# Reading the interface of a minibinder for a DNA lyase

The target, a DNA lyase from Pseudomonadota: MNYANTELEATFKILKSARILANYAQEQGFEAESHNARPTYDHMGAILADSILQAGMNYRNVVKPRVEAILVSYADKKSVSDLVDLIASEGLEKLLNWSHQTKLSRFEELVTFMMKNQVITASELKERLLDDSFCTSLQRIDGIGPKTVDYMKCLVGIDSIAVDRHIKTFAKEAGLEHHDYDFLRNVFCSAADLLSISRRAFDSWVWNKLSMASSPQQSLF

The starting binder, 88 residues long: DDFSFYDRLMDVAERLIKKLKKKKKKLEKKGKKGKKEAKEIQRRMKELARLMRELRAMRASGKASRKERQKVQQRILSAAEKMLKLLD

Co-folded model of the target and the binder:
């Protein structure tokens, strides 16, 4: 195998697949001016809760109410330092309105990670998420993988796409054969670029397009 | 907008041309069969270069529609695919 030609072939395949996907989106009613990305958060409690709770959950019915409750009840407690104080005073179960230990443990480990790495504000998180080494360290937390990191990037306004079930479904409907995470992320990002829409807005459009299906959709925004 | 896709497409096409130029030079030294293959590579490189110039002109003028640009982009992708097989 010629590894140098393999890299060129991989890039070519991404670009070709992005054209196929963009054409499919247009066939499915995509209009460049028809959709905007959802707002970002400037609240670490909301960001971290959303990131942990979203996995495997109905966003609208389960995740969104809990994130909104944090934003309303603790509007001025935006930092991780504030979040540590809130956990101490309110308790983790009350703060998240959540009782299952798996996500509670992940949330607490994530908060500890942010404190240890001196990532206190949403702006600092946004800067650190641009660093591949930081993202790799973050993924060492049990239950936090590439999707959760890309999702978190979206919440702080980094123009990215988190590949979850709705992305995989849309790719299959468009006729794409290759389904590994990095391939799909690159294809969808390149398609968004081709369609002249932000990656975050294209992700939202795909999610909305598929949310009318009976499938239990994992919401990104 | 599609400038990021355009930049990546042009970069891939340029890298492909560079690799095939090296292969063409080696083949030109290998007698009649090698010179025949080198001639085919030259033809393919000229076709791709022409399509790339066409797309650059479309973007510089600003008058070409998205559909018109996409058509040329597809032709570039098709040409590059055939040329990529020549590296094997």
């Amino acid at each position: 195998m010629n590894y140098a030609n393999t890299e060129l072939e991989a890039t070519f395949k991404i670009l070709k697949s992005a054209r196929i996907l963009a054409n499919y989106a247009q066939e499915q009613g995509f209009e460049a001016e028809s959709h905007n990305a959802r707002p970002t958060y400037d609240h670490m409690g909301a960001i971290l809760a959303d990131s942990i709770l979203q996995a495997g959950m109905n966003y609208r019915n389960v995740v969104k109410p809990r994130v909104e409750a944090i934003l309303v009840s603790y509007a001025d407690k935006k930092s991780v330092s504030d979040l540590v104080d809130l956990i101490a005073s309110e308790g983790l179960e009350k703060l998240l309105n959540w009782s299952h230990q798996t996500k509670l443990s992940r949330f607490e480990e994530l908060v500890t990670f942010m404190m240890k790495n001196q990532v206190i504000t949403a702006s600092e998180l946004k800067e650190r998420l641009l660093d591949d080494s930081f993202c790799t360290s973050l993924q060492r937390i049990d239950g936090i993988g590439p999707k959760t990191v890309d999702y978190m990037k979206c919440l702080v306004g980094i123009d990215s796409i988190a590949v979850d079930r709705h992305i995989k479904t849309f790719a299959k409907e468009a006729g794409l054969e290759h389904h590994d995470y990095d391939f799909l992320r690159n294809v969808f990002c390149s398609a968004a670029d081709l369609l002249s829409i932000s990656r975050r807005a294209f992700d939202s459009w795909v999610w909305n397009k598929l949310s009318m299906a009976s499938s239990p959709q994992q919401s990104l925004f | 907008d599609d400038f990021s896709f355009y930049d990546r497409l042009m970069d891939v096409a340029e890298r492909l041309i560079k690799k095939l130029k090296k292969k063409k030079k080696k083949l030109e030294k290998k007698g009649k069969k090698g010179k025949k293959e080198a001639k085919e590579i030259q033809r393919r490189m000229k076709e791709l270069a022409r399509l790339m110039r066409e797309l650059r002109a479309m973007r510089a003028s600003g008058k070409a529609s998205r559909k018109e640009r996409q058509k040329v982009q597809q032709r570039i992708l098709s040409a590059a695919e055939k040329m990529l097989k020549l590296l094997d």

The binder's helices 1 and 3 lie against a largely helical site. There the target offers hydrophobic Leu8, Phe12, Leu15 and Leu194, interspersed with charged Glu9, Lys16, Arg19 and Asp193.

All structures and binding outcomes here are predicted from models, not measured. Each design changes the template, meaning the best binder so far, and is compared with it.

## 1. What does R8N do in helix 1?

Computed binding goes up, and this design becomes the template. Arg8 lies against target Leu15 and hydrogen-bonds to target Ser190, whereas the shorter Asn8 rests on target Thr11. The binder's N-terminal loop also gains contacts: Phe3 meets target Thr11 and Ile14, and Asp2 pairs with target Arg199. The smaller side chain may leave room for that loop to settle.

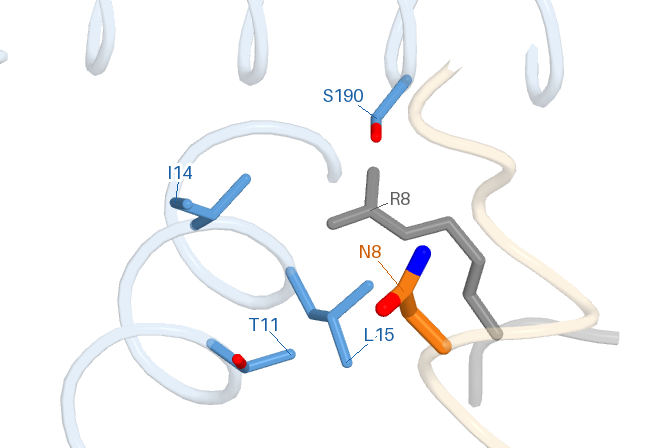
R8N, with the old side chain in gray, the new one in orange, and target Thr11, Ile14, Leu15 and Ser190 in blue. Each close-up shows one of several predicted models, with close polar atoms joined by dashes; the description keeps to bonds found in a majority of the models.

## 2. How do L16I, Q74R and L77I fare together?

They are predicted to impair binding. In helix 1, Ile16 only grazes target Leu8, which Leu16 presses against. In helix 3, Ile77 trades target Leu15 for target Lys16, and Arg74 brings a positive charge beside target Arg19. Repulsion and looser packing are both plausible causes.

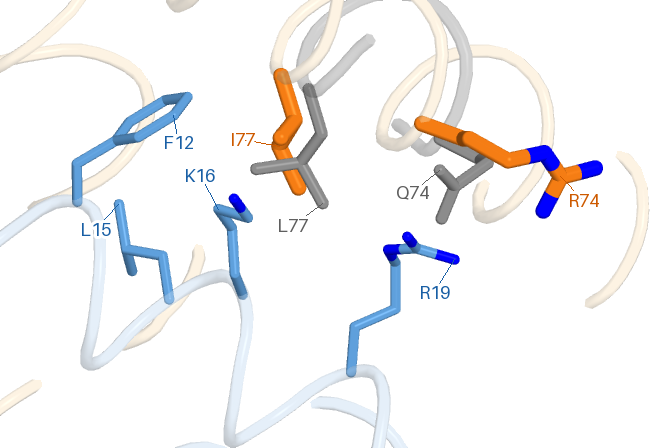
L77I and Q74R with target Phe12, Leu15, Lys16 and Arg19.

## 3. What follows from F3M, F5R and L87Y?

Computed binding falls sharply. The binder shifts, and Met3 keeps none of Phe3's steady contacts. Arg5, in helix 1, gives up Phe5's packing around target Leu15 and Leu194 and sits near the like-charged target Arg199. Tyr87, in helix 3, finds no stable partner. Losing both phenyl rings probably matters, though no change is isolated.

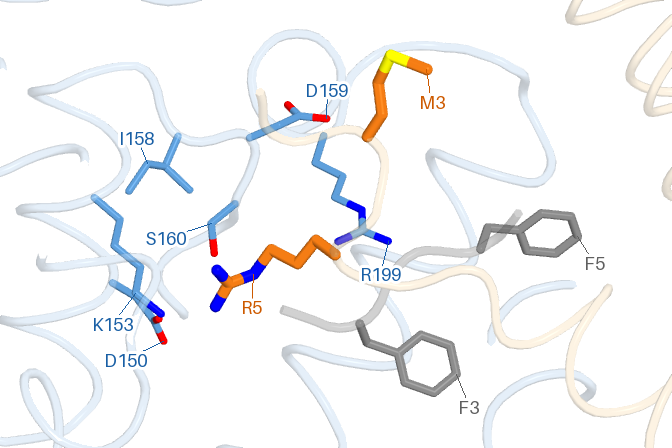
F3M and F5R, with the old binder laid onto the new pose, near target Asp150, Lys153, Ile158 and Arg199.

## 4. What happens with L84V in helix 3?

Computed binding goes down. Leu84 spans target Leu8, Glu9 and Phe12, but Val84 reaches only the phenylalanine, and binder Leu16 also loses its contact with target Leu8. Valine is still hydrophobic but seems too short for this patch.

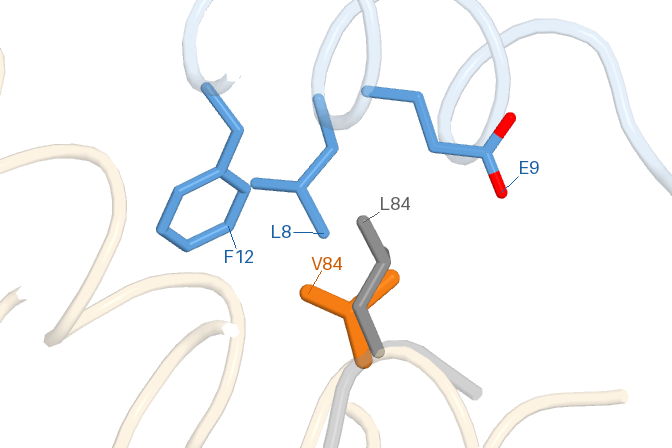
L84V with target Leu8, Glu9 and Phe12.

## 5. What do L9I, R66F and L77Q do as a set?

The set is predicted to impair binding. Ile9, in helix 1, keeps Leu9's contact with target Leu15. In helix 3, Phe66 replaces a hydrogen bond to the target backbone with packing on target Gln26, Leu194 and Leu195. Gln77 hydrogen-bonds to target Arg19 but abandons target Phe12 and Leu15, a hydrophobic loss that may outweigh the gains.

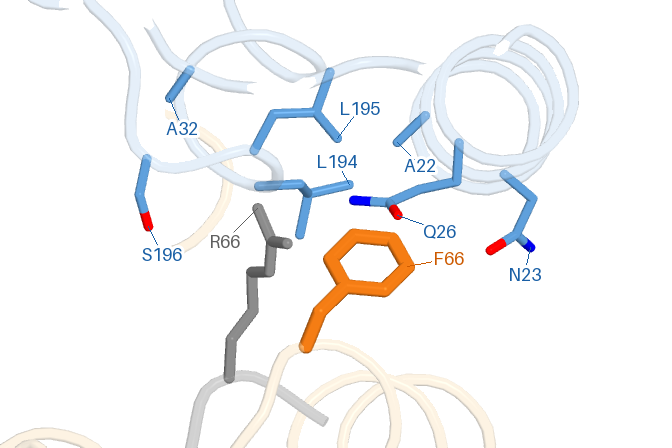
R66F with target residues including Gln26, Leu194, Leu195 and Ser196.

## 6. Where do F5L, N8Q and A80I lead?

Computed binding declines. In helix 1, Leu5 keeps target Asp193 and Leu194 but loses Phe5's reach to target Leu15 and Ser190, while Gln8 moves from target Thr11 to Leu15. In helix 3, Ile80 sits more firmly on target Phe12 than Ala80 does, yet binder Leu77 loses that ring. The cost could come from any of these changes.

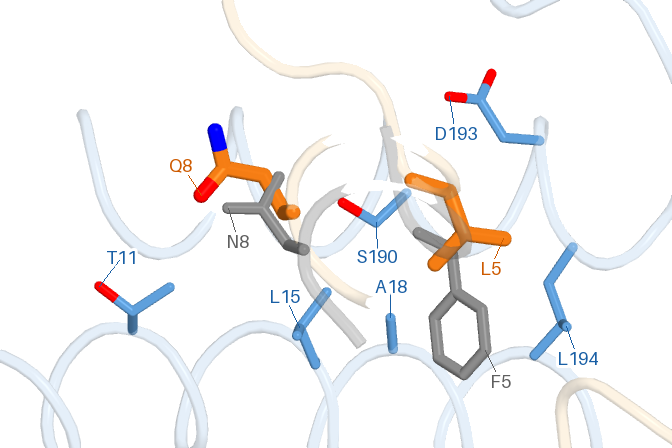
F5L and N8Q with target Thr11, Leu15, Ser190, Asp193 and Leu194.

## 7. What is the effect of Q74V in helix 3?

It is predicted to improve binding, giving a new template. Gln74 only brushes target Arg19, while Val74 packs against it. Arginine has a hydrocarbon stem, which may suit an uncharged, nonpolar neighbor better than the arginine of design 2. Binder Gln70 and Gln73 now lean on target Leu194, although hydrogen bonds to the nearby target backbone are lost.

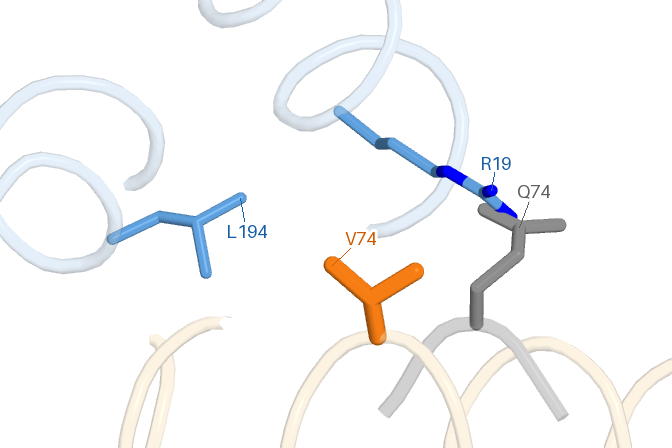
Q74V with target Arg19 and Leu194.

## 8. How does E81R play out in helix 3?

Computed binding drops steeply. Both side chains lie on target Phe12 and Lys16, but Glu81 forms a salt bridge with the lysine, whereas Arg81 confronts it with another positive charge. Repulsion is the likely cause, and binder Ser78 also loses a hydrogen bond to target Arg19.

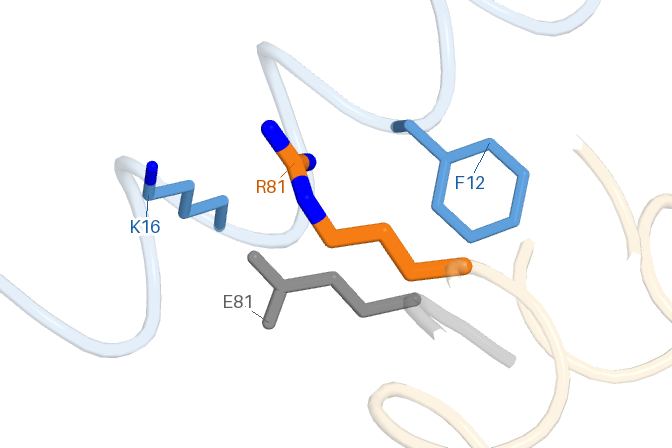
E81R with target Phe12 and Lys16.

## 9. What does F3E do in the N-terminal loop?

It is predicted to impair binding severely. Phe3 nestles among target Thr11, Ile14, Leu15, Asn186 and Ser190, and its backbone hydrogen-bonds to target Arg199. Glu3 makes no lasting contact, and binder Asp2 loses its salt bridge. A carboxylate appears ill suited to this partly hydrophobic pocket.

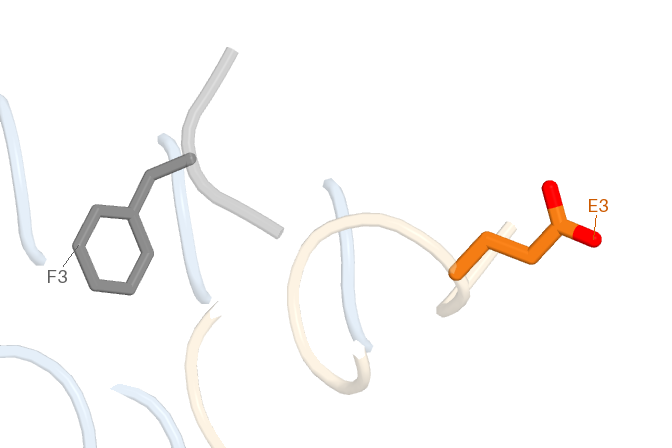
F3E, with the old binder laid onto the new pose and no target residue close enough to draw.

## 10. And L87R, near the end of helix 3?

Computed binding stays about level, so the template is kept. Leu87 skims target Asn5 and Leu8, while Arg87 forms a salt bridge with target Glu9. At the edge of the interface, competition from water may leave such a pair worth little.

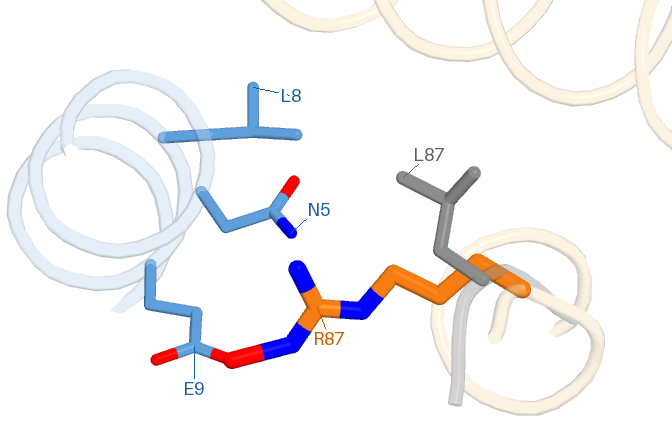
L87R with target Asn5, Leu8 and Glu9.

## 11. What comes of L9P, Q70R and L77F?

Computed binding goes far down. The model cannot place this binder reliably, so its contacts are unknown. In the template, Leu9 touches target Leu15, Gln70 touches target Leu194, and Leu77 bridges target Phe12, Leu15 and Arg19. Proline could disrupt helix 1, but the two helix 3 changes may also contribute.

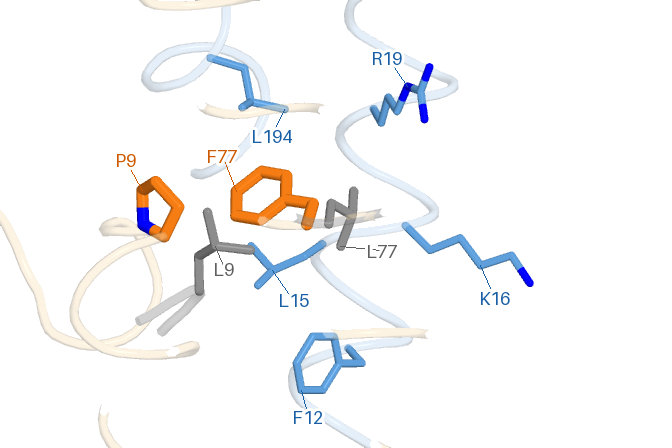
L77F and L9P with target Phe12, Leu15, Lys16, Arg19 and Leu194.

## 12. How does F3W compare in the loop?

This change is predicted to impair binding. Trp3 leaves the pocket that Phe3 fills and merely grazes target Asp193. Methionine and glutamate also fail to settle there, which suggests that the pocket needs phenylalanine's size and shape as well as its hydrophobicity.

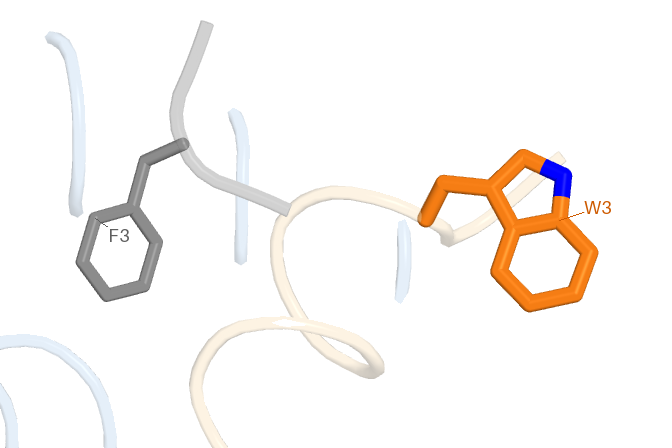
F3W, with the old binder laid onto the new pose and no target residue near enough to show.

## 13. What do S4R, Q70F and L86M bring?

Computed binding rises, and all three enter the template. In helix 3, Phe70 keeps Gln70's contact with target Leu194 and extends to target Ala22 and Gln26, while binder Arg66 gains a hydrogen bond to the backbone of target Ser196. Position 86 has no steady contact before or after. In the loop, Arg4 replaces a lightly touching serine and sits near the like-charged target Arg199. The ring's broader packing is the likeliest benefit, but it is not tested alone.

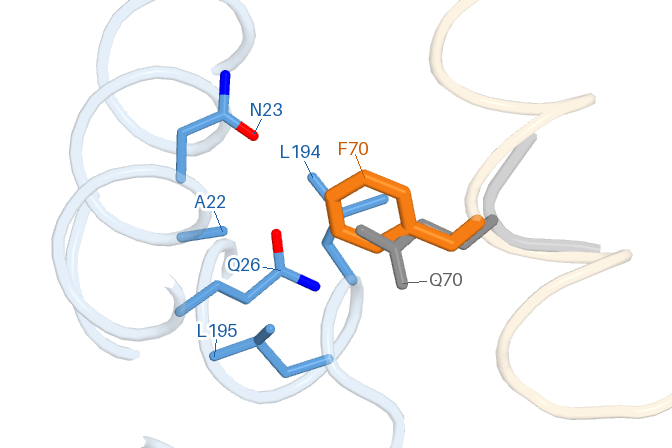
Q70F with target Ala22, Asn23, Gln26, Leu194 and Leu195.

## 14. What does E81I do in helix 3?

Computed binding hardly moves, and the template keeps Glu81. Ile81 gives up the salt bridge but packs against target Lys16 and Phe12. Binder Val12, Leu16 and Ala80 also close in on that ring, perhaps offsetting the lost charge pair.

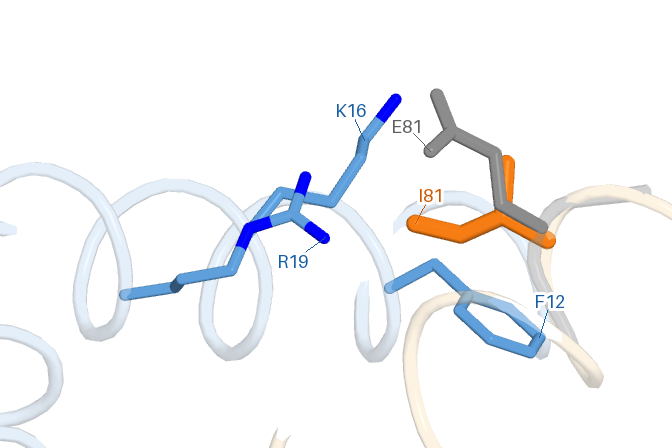
E81I with target Phe12, Lys16 and Arg19.

## 15. What about E81A at the same position?

Computed binding is essentially unchanged, and the template stands. Ala81 still touches target Phe12, with no salt bridge and no added packing. The bridge to target Lys16 therefore looks dispensable, and the large drop in design 8 probably reflects arginine's arrival more than glutamate's departure.

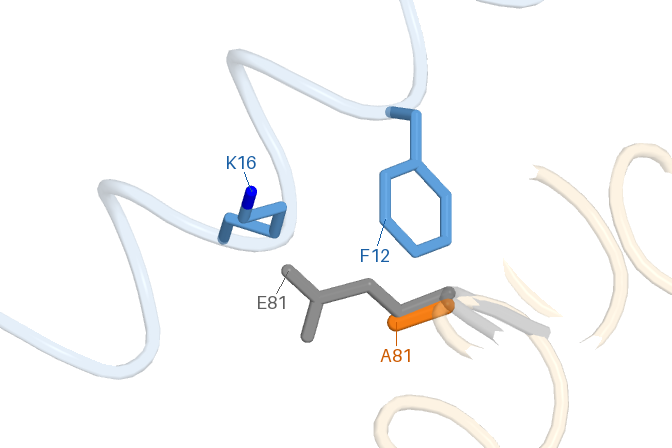
E81A with target Phe12 and Lys16.

## 16. How do F5L, R66E and L77Y combine?

They are predicted to impair binding greatly. No dependable placement emerges, so new contacts cannot explain the result. In the template, Phe5 of helix 1 reaches from target Leu15 to Leu194. In helix 3, Arg66 pairs with target Glu33, which a glutamate might repel, and Leu77 fills a spot that tyrosine might crowd.

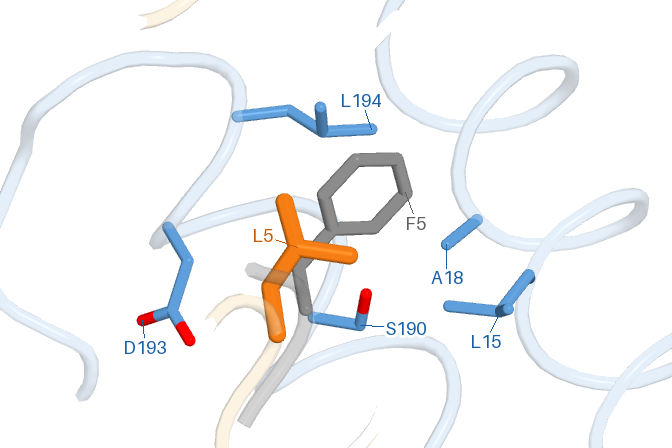
F5L with target Leu15, Ala18, Ser190, Asp193 and Leu194.

## What does this target want from a binder?

Design 13 is the best overall, carrying R8N, Q74V, S4R, Q70F and L86M. Its computed binding is far above that of the start, and its interface is modeled with confidence.

Its sequence: DDFRFYDNLMDVAERLIKKLKKKKKKLEKKGKKGKKEAKEIQRRMKELARLMRELRAMRASGKASRKERFKVQVRILSAAEKMLKMLD

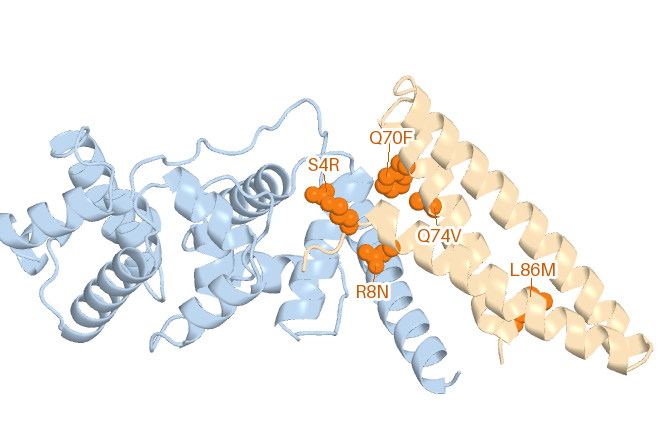
The final complex, with the target in pale blue, the binder in pale orange and side chains that differ from the start as orange spheres.

The predictions favor a mainly hydrophobic interface with closely fitted side chains. At the binder's N-terminus, they favor Phe3 in the pocket by target Thr11, Ile14 and Leu15, with a short Asn8 nearby. Along helix 3, they favor a small nonpolar Val74 against target Arg19, and Leu84 long enough to span target Leu8 to Phe12.

The evidence for Phe5 and Phe70 around target Leu194, Leu77 on target Phe12 and Leu15, and Arg66 beside target Glu33 comes only from combined changes, so these are more tentative preferences.

Position 81 accepts glutamate, isoleucine or alanine, and position 87 accepts leucine or arginine, so salt bridges there earn little in the models. The predictions argue against a positive charge facing target Lys16, a replacement for Phe3 or a shorter side chain at position 84. Less certainly, they also disfavor arginine beside target Arg19 and proline within helix 1.